Nanobody variants against an anti-sigma factor antagonist

Target, an anti-sigma factor antagonist from Streptosporangiaceae: MSRELSIDVDHHERPGCTVVTVGGDIDRNSSPLLRDTIQELVSVHRTRLVVDVGGITFCDSTGLRALLSGARTTSEAGGWLRLAGVRGHLERLLRMTDLYDRFPMDADVTDSLDHPSEADLRPPERPE

Starting nanobody: EVQLLESGGGLVQPGGSLRLSCAASGFTFDIYLSSWVRQAPGKGPEWVSAIFDDGGFTDYADSVKGRFTISRDNSKNTLYLQMNSLRAEDTAVYYCAKVIFDGAGISSYRGQGTLVTVSS

The site is mostly helical. One stretch of the target, from S61 to R72, faces the binder's CDR2: binder F52 and F57 lie against it around target L68, and binder D54 forms a salt bridge with target R65. A second stretch, from L93 to R102, meets CDR3 and the framework. There, binder D59 pairs with target R102, and binder R110 with target D98.

Numbering runs sequentially along each chain and follows no antibody scheme. All structures and changes in binding come from a computational model that judges predicted interfaces, and none is measured. Each variant is made from the template, meaning the best design so far, which at first is the starting nanobody.

The first variant swaps Y to L at position 32 and F to Y at position 57. Predicted binding is weaker. In the template, binder Y32 rests against target S61, and binder F57 lies across target L68, S69 and R72. The variant cannot be placed on the target reliably, so its contacts are unknown. Losing a ring at 32 or adding a hydroxyl at 57 could each spoil the fit, and neither swap is kept.

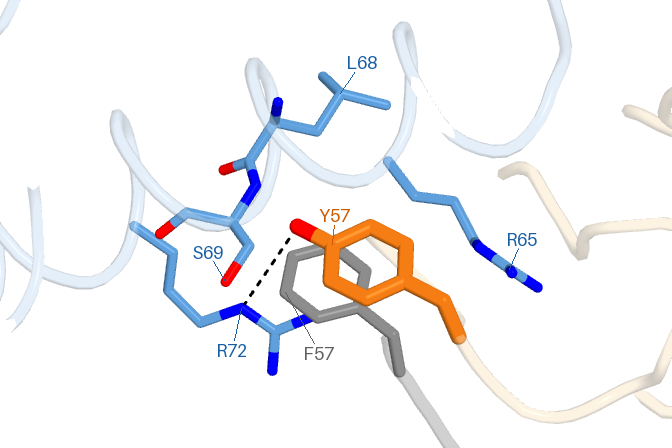
F to Y at position 57 beside target R65, L68, S69 and R72, with the old side chain gray, the new one orange and target residues blue. In every panel, a dashed line is a polar contact in that particular model; the discussion ignores those that don't recur across predictions.

Swapping F to W at position 57 together with D to T at position 59 is predicted to weaken binding greatly. The model settles on no clear arrangement for this complex. Threonine has no charge to replace the salt bridge from binder D59 to target R102, and tryptophan may be too large for the phenylalanine's place by target L68. Either could be responsible, and the template stays as it is.

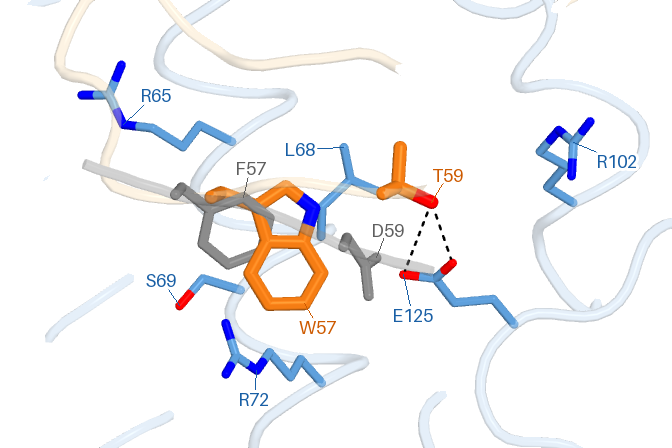
F to W at position 57 and D to T at position 59, with target L68, R72 and R102 among the residues drawn.

With T to S at position 58 and I to A at position 106, predicted binding is stronger. Binder residue 58 hydrogen bonds to target R72 through its backbone, so serine keeps that bond. Binder A106 still touches target M96, as the isoleucine does, and binder V99 gains a contact with that methionine. Smaller side chains may let the surfaces settle closer, though the two swaps cannot be credited separately. Both enter the template.

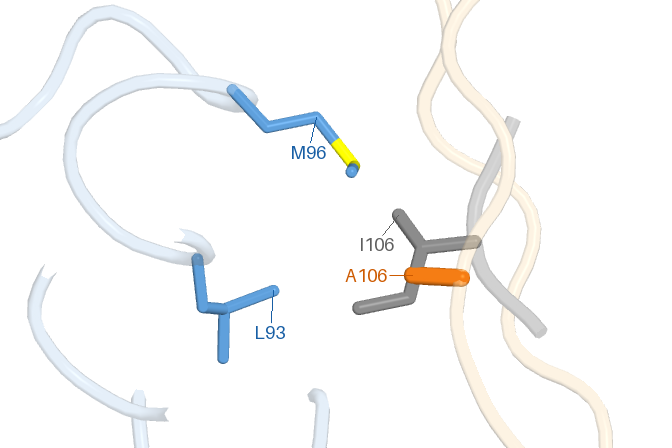
I to A at position 106, near target L93 and M96.

F to D at position 52 is expected to hurt binding badly. In the current template, the ring of binder F52 sits against target S61, L64, R65 and L68, whereas the aspartate variant has no dependable placement. An acid might seem a match for target R65, but it cannot cover the two leucines and is costly to strip of water. That probably outweighs any attraction, and F52 stays.

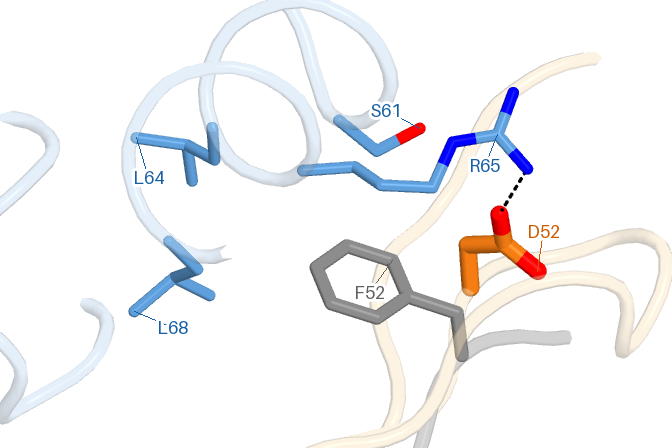
F to D at position 52, facing target S61, L64, R65 and L68.

The next swap is D to K at position 59, and predicted binding is much weaker. Binder D59 pairs with target R102, and lysine puts a positive charge where that arginine meets a negative one. The new geometry is uncertain, but a lost salt bridge and added repulsion are the likely explanation. Because this swap comes alone, it ties the loss to position 59. The aspartate is retained.

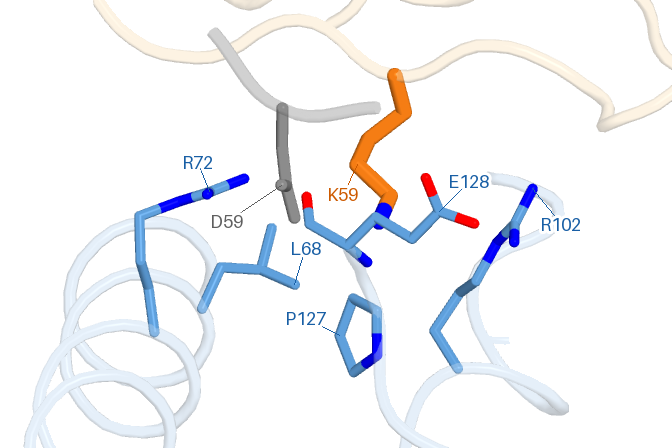
D to K at position 59, shown with target L68, R72, R102, P127 and E128.

A variant carrying F to Y at position 52 and D to E at position 59 is predicted to bind far more weakly. Both swaps are conservative, yet the model gives no trustworthy complex. Tyrosine brings a hydroxyl to a ring that lies by target L64 and L68, while glutamate holds its charge farther out and may misalign with target R102. At least one of these positions seems to need a precise shape. The template keeps both of its residues.

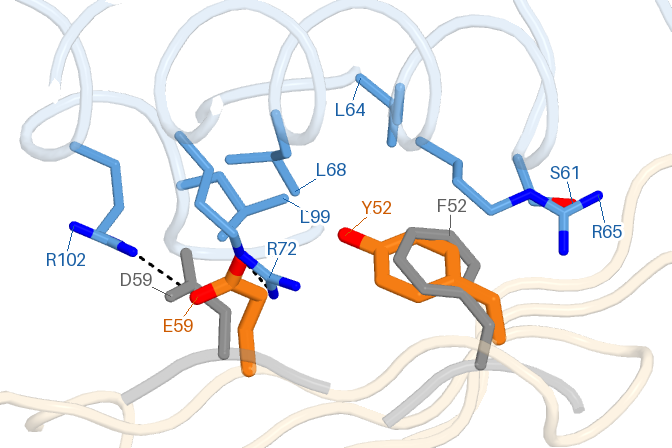
F to Y at position 52 and D to E at position 59, with target residues including L64, R65, L68 and R102.

G to E at position 56, combined with F to R at position 57, is predicted to weaken binding sharply. In the template, the backbone of binder G56 hydrogen bonds to target R65, and binder F57 covers target R65, L68, S69 and R72. Where the new side chains would sit is unresolved. An arginine at 57 could be repelled by the two target arginines, and replacing glycine could strain the CDR2 turn. The pair is dropped.

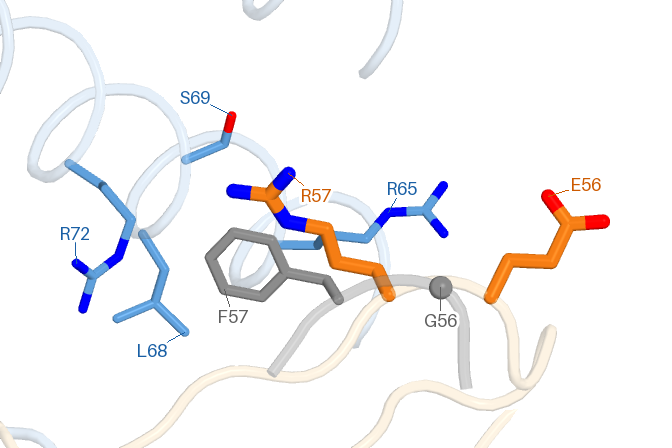
G to E at position 56 and F to R at position 57, alongside target R65, L68, S69 and R72.

Pairing F to Q at position 52 with F to W at position 101 gives much weaker predicted binding. Both binder phenylalanines touch target S61, with F52 extending to target L64, R65 and L68, and F101 to target D60 and L93. No reliable contacts can be read for the variant. Glutamine gives up a nonpolar ring and tryptophan needs more room, so either swap may disrupt this patch. Neither is carried forward.

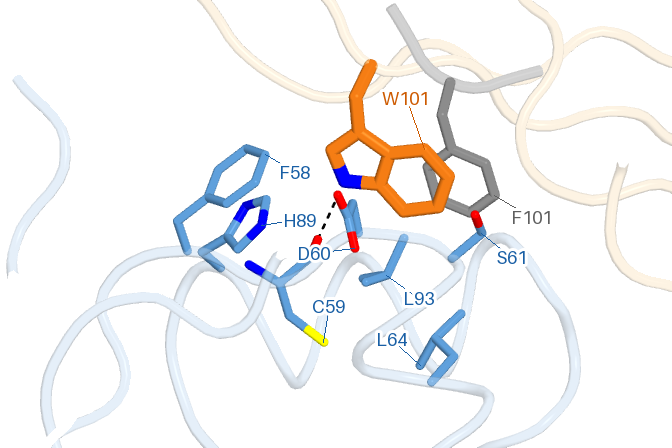
F to W at position 101, with target F58, D60, S61, H89 and L93 among those drawn.

F to V at position 101 and S to W at position 107 are together expected to hurt binding severely. Valine probably cannot span target D60, S61 and L93 as binder F101 does. Binder S107 only grazes target M96, and a tryptophan there could crowd the interface or reshape CDR3. The modelled complex is too uncertain to tell these ideas apart, and the template is unchanged.

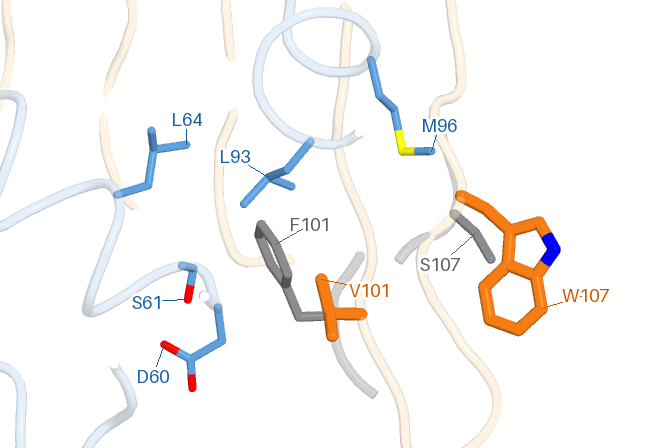
F to V at position 101 and S to W at position 107, near target D60, S61, L64, L93 and M96.

For F to R at position 52, predicted binding is far weaker. The ring's contacts with target S61, L64, R65 and L68 give way to a complex the model cannot pin down. Arginine may be repelled by target R65, but aspartate also fares badly here. The simpler inference is that this spot suits a nonpolar ring better than a charge of either sign, and F52 remains.

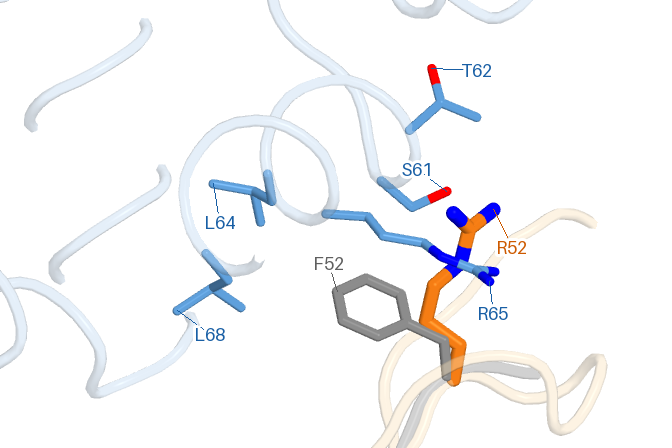
F to R at position 52, laid onto the template's pose beside target S61, T62, L64, R65 and L68.

A to R at position 104 is predicted to strengthen binding greatly. Binder A104, in CDR3, makes no lasting contact with the target. Arginine reaches two target loop residues, forming a salt bridge with D25 and lying against F58. Its long chain and flat, charged tip suit an acid next to an aromatic ring. The backbone hydrogen bond from binder G56 to target R65 is lost, apparently a small price. R104 joins the template.

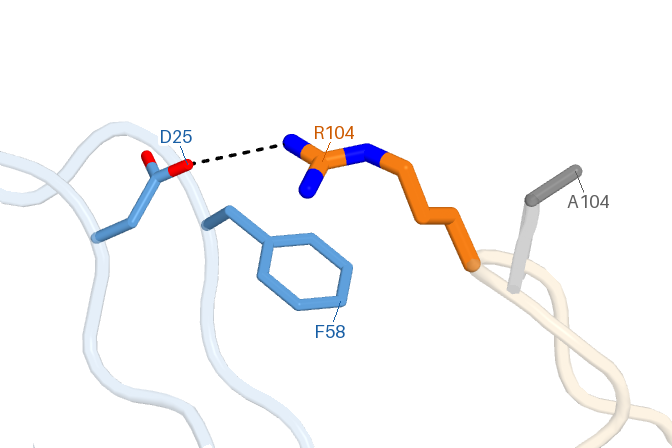
A to R at position 104, with target D25 and F58.

Swapping I to P at position 31 leaves predicted binding about the same. This CDR1 residue is at the rim of the interface and only brushes target S61, whether it is isoleucine or proline. There seems to be little contact to lose, and the loop appears to tolerate proline's restricted backbone. The template keeps I31.

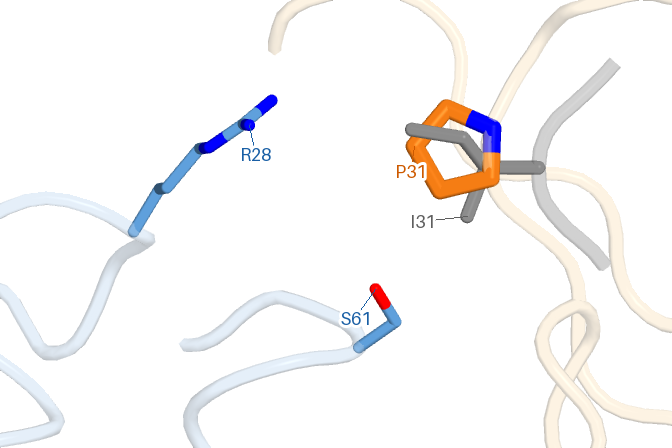
I to P at position 31, near target R28 and S61.

D to G at position 30 makes no appreciable difference to predicted binding. Neither the binder's aspartate nor the glycine holds a steady contact with the target, so removing the side chain and its charge breaks no evident interaction across the interface. The template is left as it is.

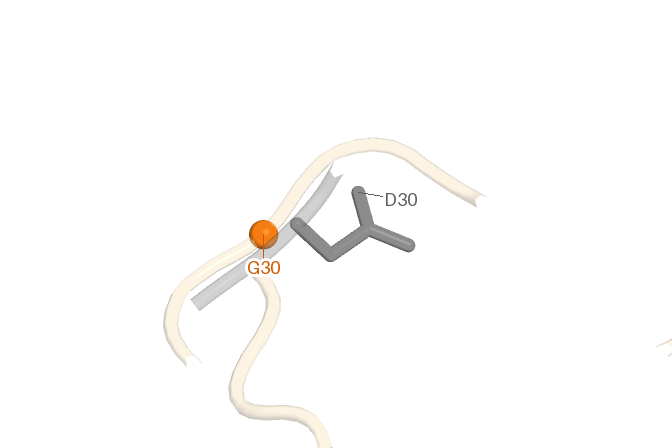
D to G at position 30, with no target residue close enough to draw.

R to K at position 104 is expected to hurt binding. Lysine keeps the positive charge, but the salt bridge to target D25 disappears and only a glancing contact with target F58 remains. Charge alone therefore seems insufficient. Arginine's extra reach and planar end probably let it engage both target residues at once, and it stays in the template.

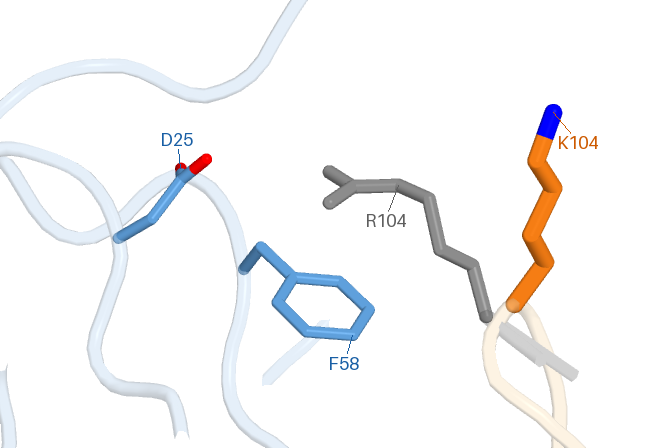
R to K at position 104, beside target D25 and F58.

With R to I at position 104, predicted binding is weaker. Isoleucine cannot form a salt bridge with target D25, and although it is hydrophobic, it only skims target F58. Its short, branched side chain probably ends too soon to lie along that ring. Arginine thus ranks above alanine, lysine and isoleucine here, and is kept.

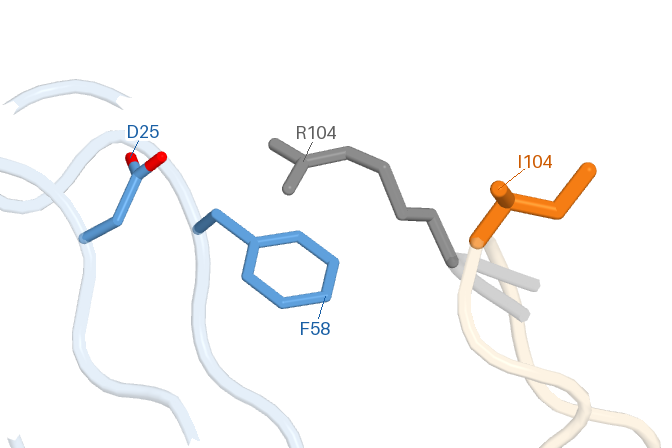
R to I at position 104, facing target D25 and F58.

Combining D to G at position 30 with I to P at position 31 is predicted to strengthen binding, although each swap alone is about neutral. Binder G30 still has no steady partner, and binder P31 lightly touches target R28 as well as S61. These contacts do not really explain the gain. A flexible glycine beside a rigid proline may permit a CDR1 shape that neither gives alone. Both swaps go into the template.

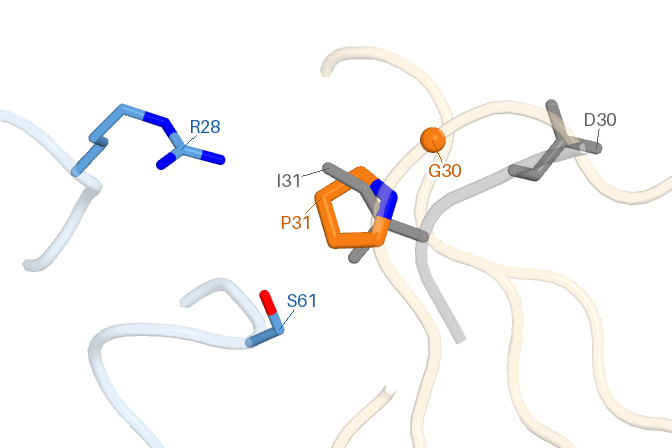
D to G at position 30 and I to P at position 31, with target R28 and S61.

F to Y at position 57 with F to K at position 101 makes predicted binding much weaker. The variant has no well-defined position on the target. Lysine puts a charge where binder F101 meets target L93, and nearby target D60 apparently offers too little in return. Tyrosine may also disturb the fit of binder residue 57 against target R65, L68, S69 and R72, but it is never tried alone. Both phenylalanines stay.

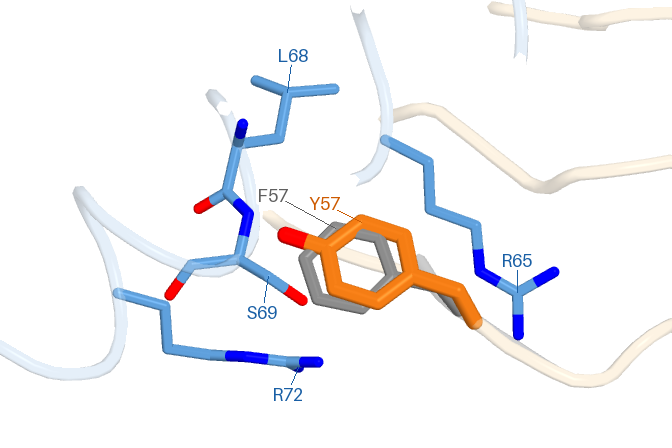
F to Y at position 57, against target R65, L68, S69 and R72.

Swapping D to P at position 54 and G to L at position 56 is predicted to weaken binding. The salt bridge from binder D54 to target R65 is replaced by a backbone hydrogen bond from P54. Binder G56 just reaches that arginine, while L56 holds no steady contact. The lost charge pair is a plausible cause, though both swaps also restrict the CDR2 backbone. Neither is adopted.

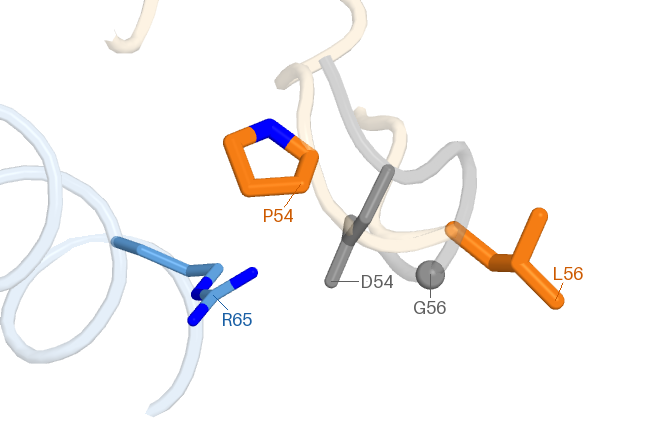
D to P at position 54 and G to L at position 56, next to target R65.

The best design overall carries D to G at position 30, I to P at 31, T to S at 58, A to R at 104 and I to A at 106. Its predicted binding is far stronger than that of the start, and its interface is modelled with confidence.

Final nanobody: EVQLLESGGGLVQPGGSLRLSCAASGFTFGPYLSSWVRQAPGKGPEWVSAIFDDGGFSDYADSVKGRFTISRDNSKNTLYLQMNSLRAEDTAVYYCAKVIFDGRGASSYRGQGTLVTVSS

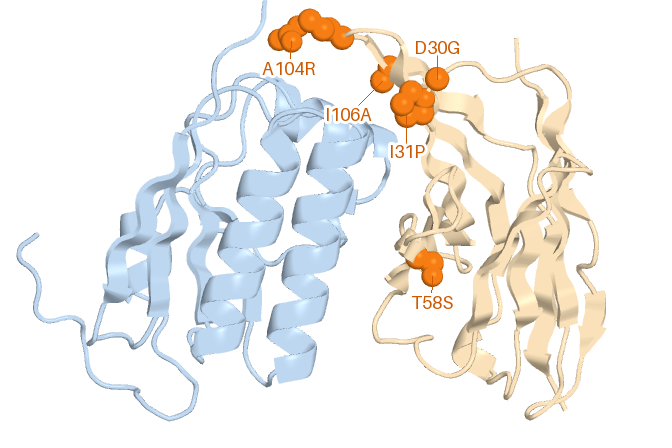
The whole final complex, with the target pale blue, the binder pale orange and the side chains that differ from the start as orange spheres.

Against this target, the predictions favor a nonpolar aromatic core flanked by matched charges. Binder F52 and F57 cover the target helix around L68, and binder F101 spans target D60, S61 and L93. The case for phenylalanine is clearest at 52, since 57 and 101 change only alongside other swaps.

Around that core, the predictions favor arginine at binder position 104 for target D25 and F58, aspartate at 59 for target R102 and, less certainly, aspartate at 54 for target R65. Serine at 58 with alanine at 106 is favored as a pair, as is glycine at 30 with proline at 31. Binder L33, V37, W47, V99 and S108 meet the target between M96 and R102, and binder R110 pairs with target D98, but no variant tests them.

The swaps to avoid, on these predictions, are a charge of either sign at 52, a positive charge at 59 and a shorter side chain at 104. Bulkier or more polar replacements for the three phenylalanines also call for caution, even when they look conservative.